Biochemist: The target is the 6-Cys domain of P36, a sporozoite surface protein of Plasmodium falciparum.

Its sequence: FIKGCDYGNNKGKHQFLTNTLKQEENFLCEINANPGEVVGMNCINFEEYTTTTTINNKKKKHQNKNNKNNFDVIQLRPPHCFSNVSISMSFLRVVTMNVNNLLPEAKYYPEVYSFPKDKKFQKYSTISYLWIPENVPHDILFYCHCNFPQGKGIGLFNINKTVES

The starting minibinder, 73 residues long: ISQEDYDAIAKIAREQEDALAKSSARLKEWGDKGPAIALHEHKGKLYIVEYVYDEDKKELTILDISEVKRENN

What does the site look like?

Structural biologist: It spans strands and loops. The binder's helix lies along target F91 to V95, its strands meet target Y143, H145, K152 and I154, and its tail runs beside target E25 to E30. All structures and outcomes here are computed, and nothing about binding is measured.

Biochemist: What happens with E29T, I37Y and L60A?

Structural biologist: I37 sits against target Y143, H145, K152 and I154, E29 grazes T96, and L60 has no regular partner. The variant ranks lower than the start. It cannot be placed reliably; tyrosine may be too bulky, though no mutation is isolated.

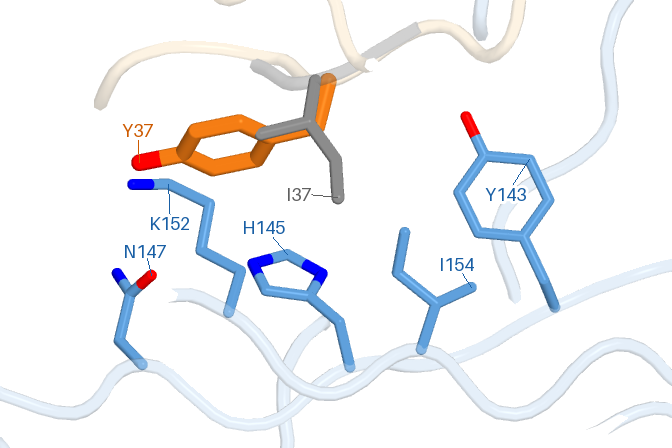
I37Y near target Y143, H145, K152 and I154, with the old side chain gray, the new orange and target residues blue. Here and below, any dashes link polar atoms that lie close in one sampled model; only those that persist from model to model count as bonds in the text.

Biochemist: And A19S with S23V?

Structural biologist: Neither original residue holds a steady contact. This pair ranks higher and becomes the best design so far. The pose shifts: S19 hydrogen-bonds to the backbone of target V94, and V23 covers V94, V95 and T96. Together they probably seat the helix better along that strand.

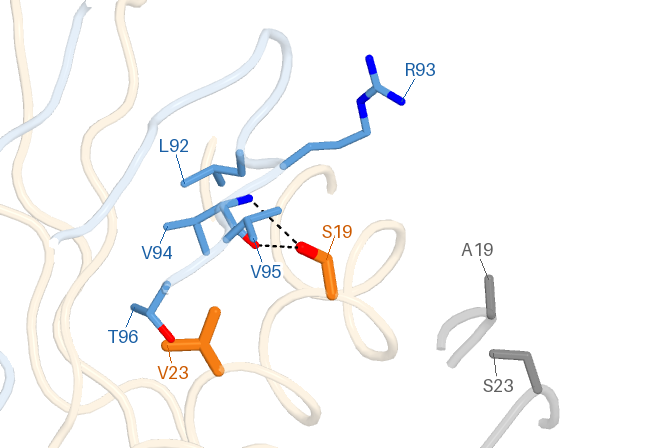
S23V and A19S beside target L92 to T96, with the old binder laid onto the new pose.

Biochemist: From there, Q16N and K57E?

Structural biologist: Q16 rests on target L92 and R93; K57 is off the interface. The result is about level, so neither stays. N16 hydrogen-bonds to target R93 and the F91 backbone, without evident net benefit.

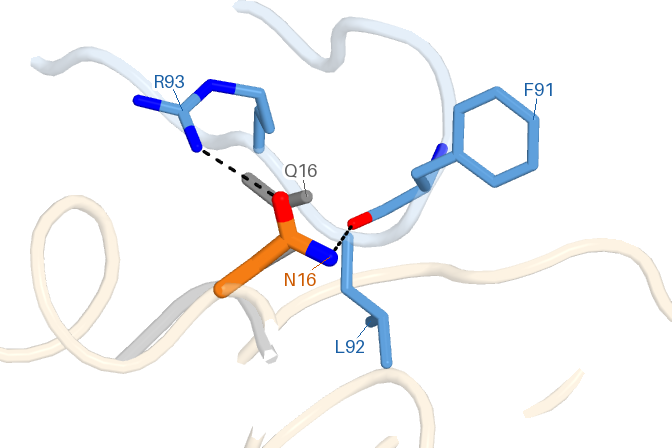
Q16N beside target F91, L92 and R93.

Biochemist: What about I12Y, I37T, L39Y and V49F?

Structural biologist: I12 touches target F91 and L92, I37 touches H145 and K152, L39 meets S88, Y143 and I154, and V49 meets L92. This scores far below the best design so far. No dependable pose emerges; three larger rings may overcrowd the interface.

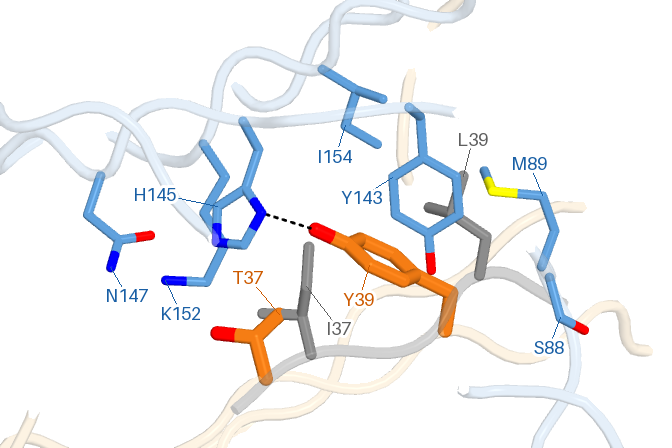
L39Y and I37T near target S88, Y143, H145, K152 and I154.

Biochemist: And Q16N with K33H, E41D and V52T?

Structural biologist: Only Q16 has regular target partners, L92 and R93. The variant ranks higher, and all four mutations carry forward. N16 again bonds to target F91 and R93, and binder D18 forms a salt bridge with R93. The earlier Q16N variant has these contacts too, so they don't explain the gain.

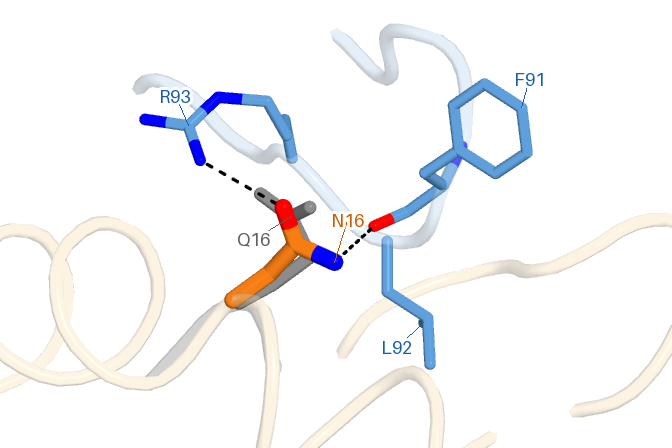
Q16N with target F91, L92 and R93.

Biochemist: How do H40G and H42Y fare?

Structural biologist: H40 leans on target L92, while H42 has no steady partner. They rank lower. Y42 reaches target F91, but G40 hardly makes contact and binder N16 loses its hydrogen bonds. Removing the side chain at 40 probably loosens the local packing.

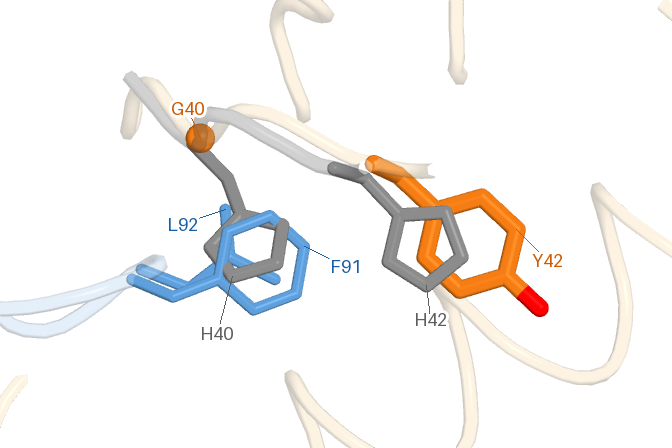
H40G and H42Y beside target F91 and L92.

Biochemist: What of I12V, V23A, R26Q and E71A?

Structural biologist: I12 meets target F91 and L92, V23 covers V94 to T96, R26 brushes T96 and M97, and E71 contacts N19 and F27. The set scores below the best design so far. A71 adds a backbone bond to target L28, but A23 reaches only V94, so thinner helix packing may contribute.

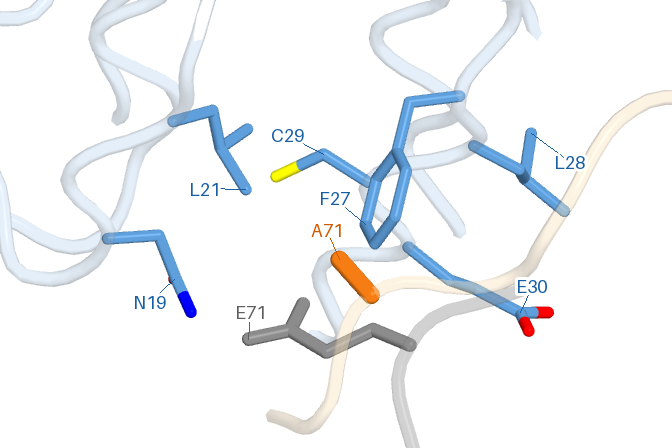
E71A near target N19, F27, L28 and C29.

Biochemist: H42Y with Y51W?

Structural biologist: Neither position steadily touches the target, and the ranking is essentially unchanged. The new rings find no lasting partners either, and are not kept.

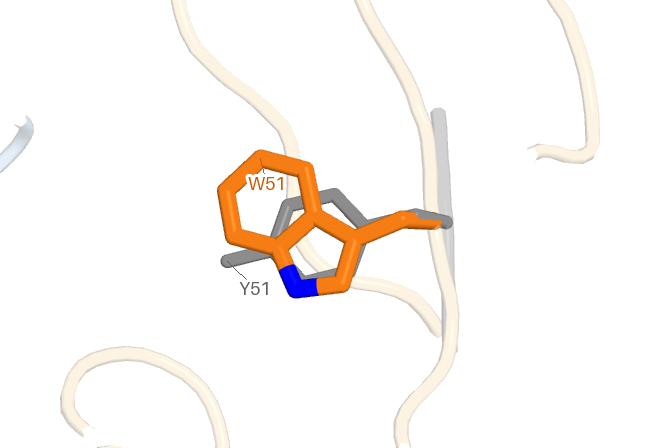
Y51W, with no target residue close enough to draw.

Biochemist: And I12T, R26Q and H42Y?

Structural biologist: I12 lies on target F91 and L92, R26 skims T96 and M97, and H42 is free. This roughly ties and is set aside. T12 retains only target L92, but binder H40 and D41 pick up F91, perhaps compensating.

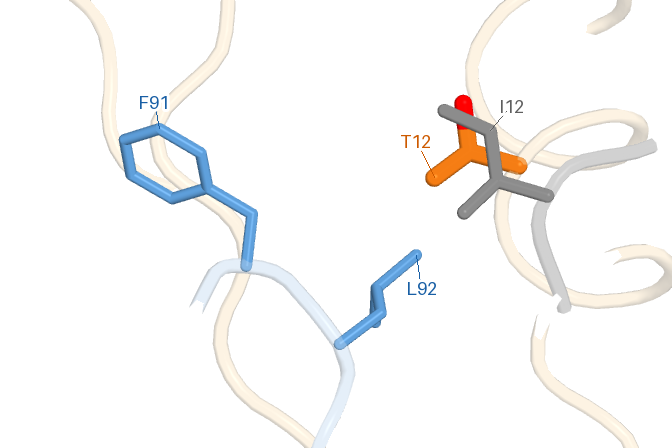
I12T beside target F91 and L92.

Biochemist: What do I12S, W30Y and E71K do?

Structural biologist: W30 spreads across target P78, P79, N84, T96 and M97; I12 meets F91 and L92, and E71 meets N19 and F27. The variant ranks far lower. K71 keeps those partners, but S12 almost loses touch, and Y30 reaches only target P79, H80 and N84. Reduced nonpolar contact at both helix positions is a plausible cause.

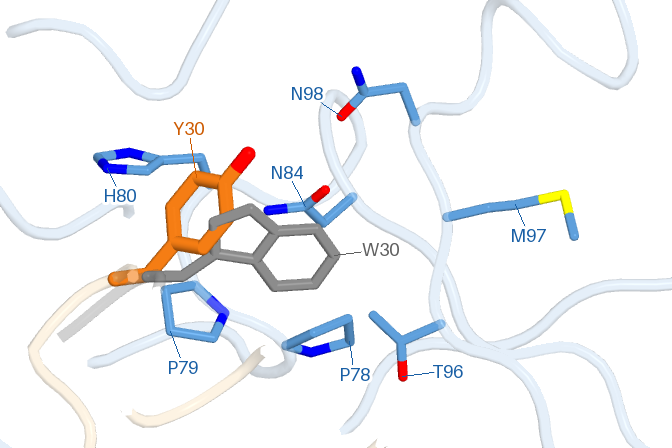
W30Y near target P78, P79, H80, N84, T96 and M97.

Biochemist: How about V23F, W30L, L39Y and E67N?

Structural biologist: V23 covers target V94 to T96, W30 spans that same broad patch, L39 meets Y143 and I154, and E67 grazes N26. This scores far below the best design so far. F23 adds target S86, Y39 trades I154 for S88 and L156, and L30 holds only P79 and N84. Leucine probably lacks tryptophan's reach, though the other mutations may matter.

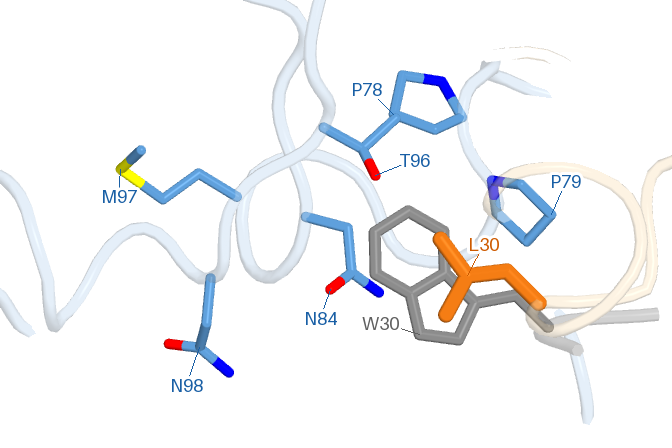
W30L near target P78, P79, N84, T96 and M97.

Biochemist: And Y6W, R26Q and K57E?

Structural biologist: R26 lightly touches target T96 and M97; the others have no regular contact. It ranks slightly higher, becoming the best design so far. Q26 merely brushes target T96, while W6 and E57 stay unengaged, leaving the small gain unexplained.

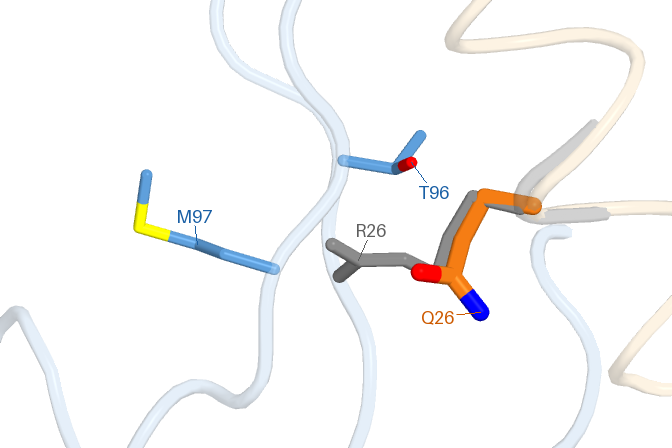
R26Q beside target T96 and M97.

Biochemist: What happens with I9Y, N16L, L20V and I37V?

Structural biologist: I9 and L20 skim target L92, N16 bonds to F91 and R93, and I37 rests on H145 and K152. The combination ranks far lower. Its placement is uncertain. Leucine cannot make asparagine's side-chain hydrogen bonds and valine shortens position 37, either of which might contribute.

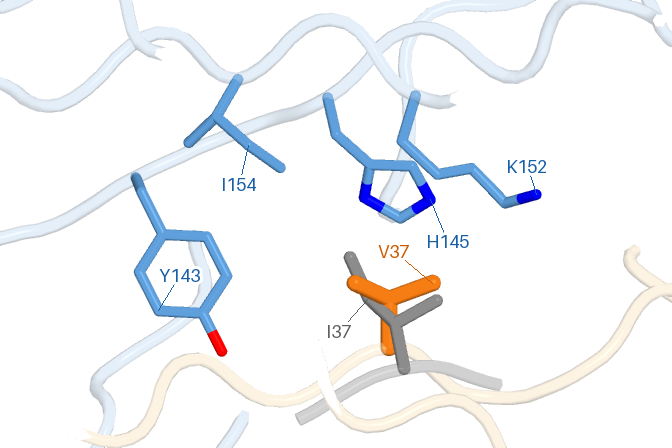
I37V near target Y143, H145, K152 and I154.

Biochemist: V23S, K28F, G34R and H40F?

Structural biologist: V23 touches target V94 and V95, H40 touches L92, and the others lack steady partners. The variant scores about even and is not adopted. S23 bonds to the backbone of target V94, R34 pairs with D72 but approaches the like-charged R77, and F40 meets S90 and F91. The additions may offset binder N16's lost hydrogen bonds.

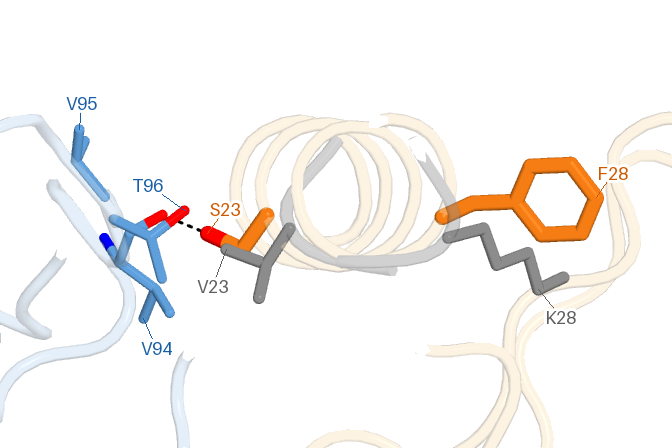
V23S and K28F with target V94, V95 and T96.

Biochemist: What about Q3E, S19P, W30Y and H40Q?

Structural biologist: S19 contacts target R93 and V94, W30 covers the patch around P79, H40 meets L92, and Q3 is free. This falls far below the best design so far. No trustworthy pose results; proline may distort the helix, besides removing serine's hydroxyl.

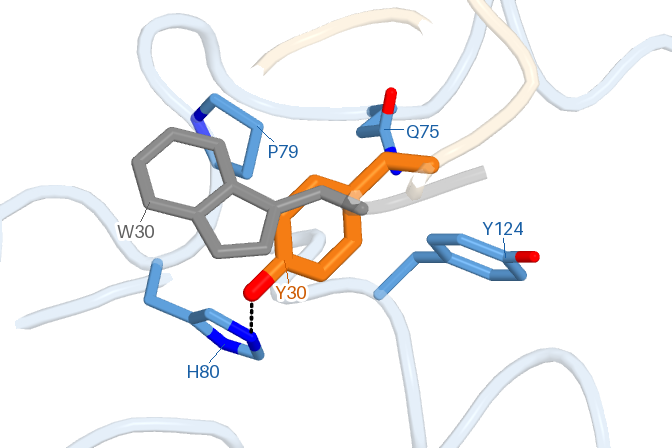
W30Y near target Q75, P79, H80 and Y124, with the old binder laid onto the new pose.

Biochemist: And Q26R, W30Y, H33E and Y51F?

Structural biologist: Q26 grazes target T96, W30 occupies its usual patch, and the others have no regular partners. The variant ranks lower. R26 hydrogen-bonds to target N84 and T96, yet Y30 misses P78, T96 and M97, again suggesting that the larger ring matters.

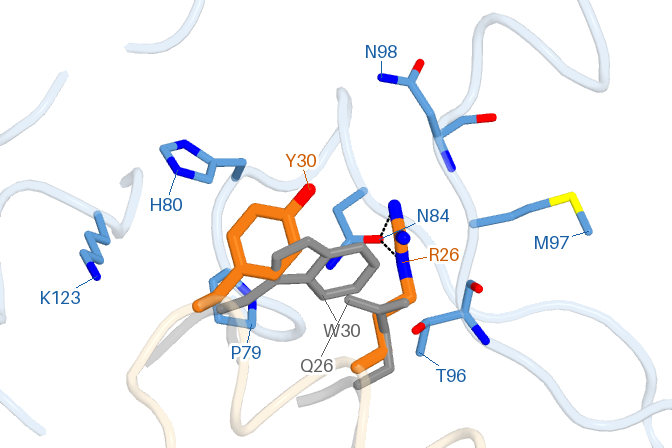
W30Y and Q26R near target P79, H80, N84, T96 and M97.

Biochemist: How do A25I, G34A and H40G fare?

Structural biologist: Only H40 has a steady contact, with target L92. They score below the best design so far. G40 scarcely reaches target F91 and L92, and binder N16 loses F91. Both H40G variants slip, which points to the glycine without proving it.

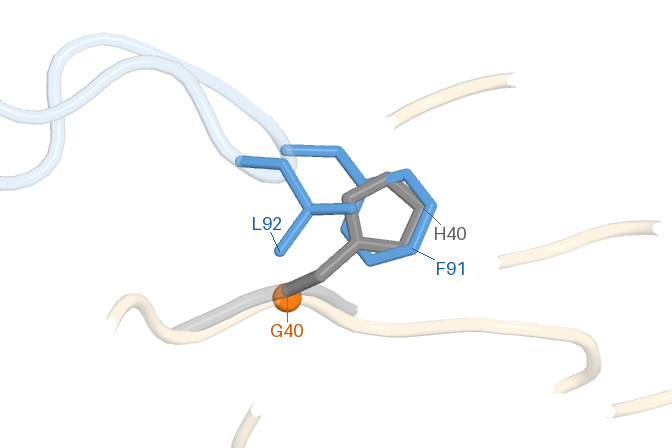
H40G beside target F91 and L92.

Biochemist: Which design is best overall?

Structural biologist: The one carrying Y6W, Q16N, A19S, S23V, R26Q, K33H, E41D, V52T and K57E. It ranks far higher than the start, with moderate confidence in its predicted interface.

Its sequence: ISQEDWDAIAKIARENEDSLAKVSAQLKEWGDHGPAIALHDHKGKLYIVEYTYDEDEKELTILDISEVKRENN

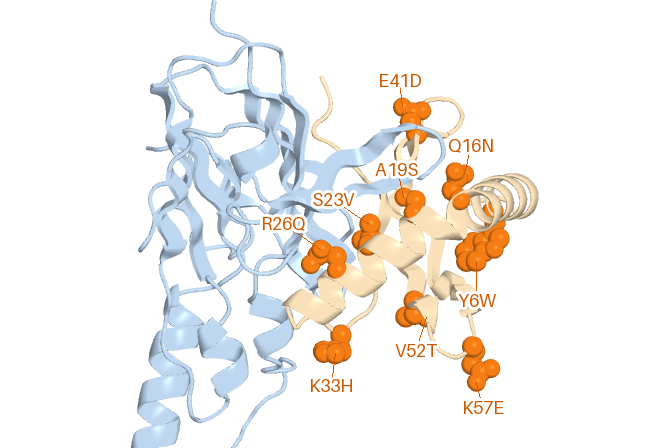
The final complex, with the target pale blue, the binder pale orange and the changed side chains as orange spheres.

Biochemist: So what does this target want from a binder?

Structural biologist: The predictions favor a helix with a small hydrogen-bond donor at 19 and a compact side chain such as valine at 23, both against target V94, plus a broad tryptophan at 30 over target P78, P79 and M97. Binder I12, H40 and V49 pack around target L92, while N16 and D18 offer polar partners to target R93.

They also favor aliphatic binder residues I37, L39 and I48 against target Y143, H145, K152 and I154. The best design retains its tail's backbone bonds to target N26 and L28, and has salt bridges from binder D32, E50, K69 and R70 to target R77, K152, E25 and E30, respectively, though no variant probes those charges.

The predictions disfavor replacing I37, shrinking W30, tyrosine at 39, glycine at 40 and possibly proline in the helix. Each of those lessons is an inference from mutations made in combination.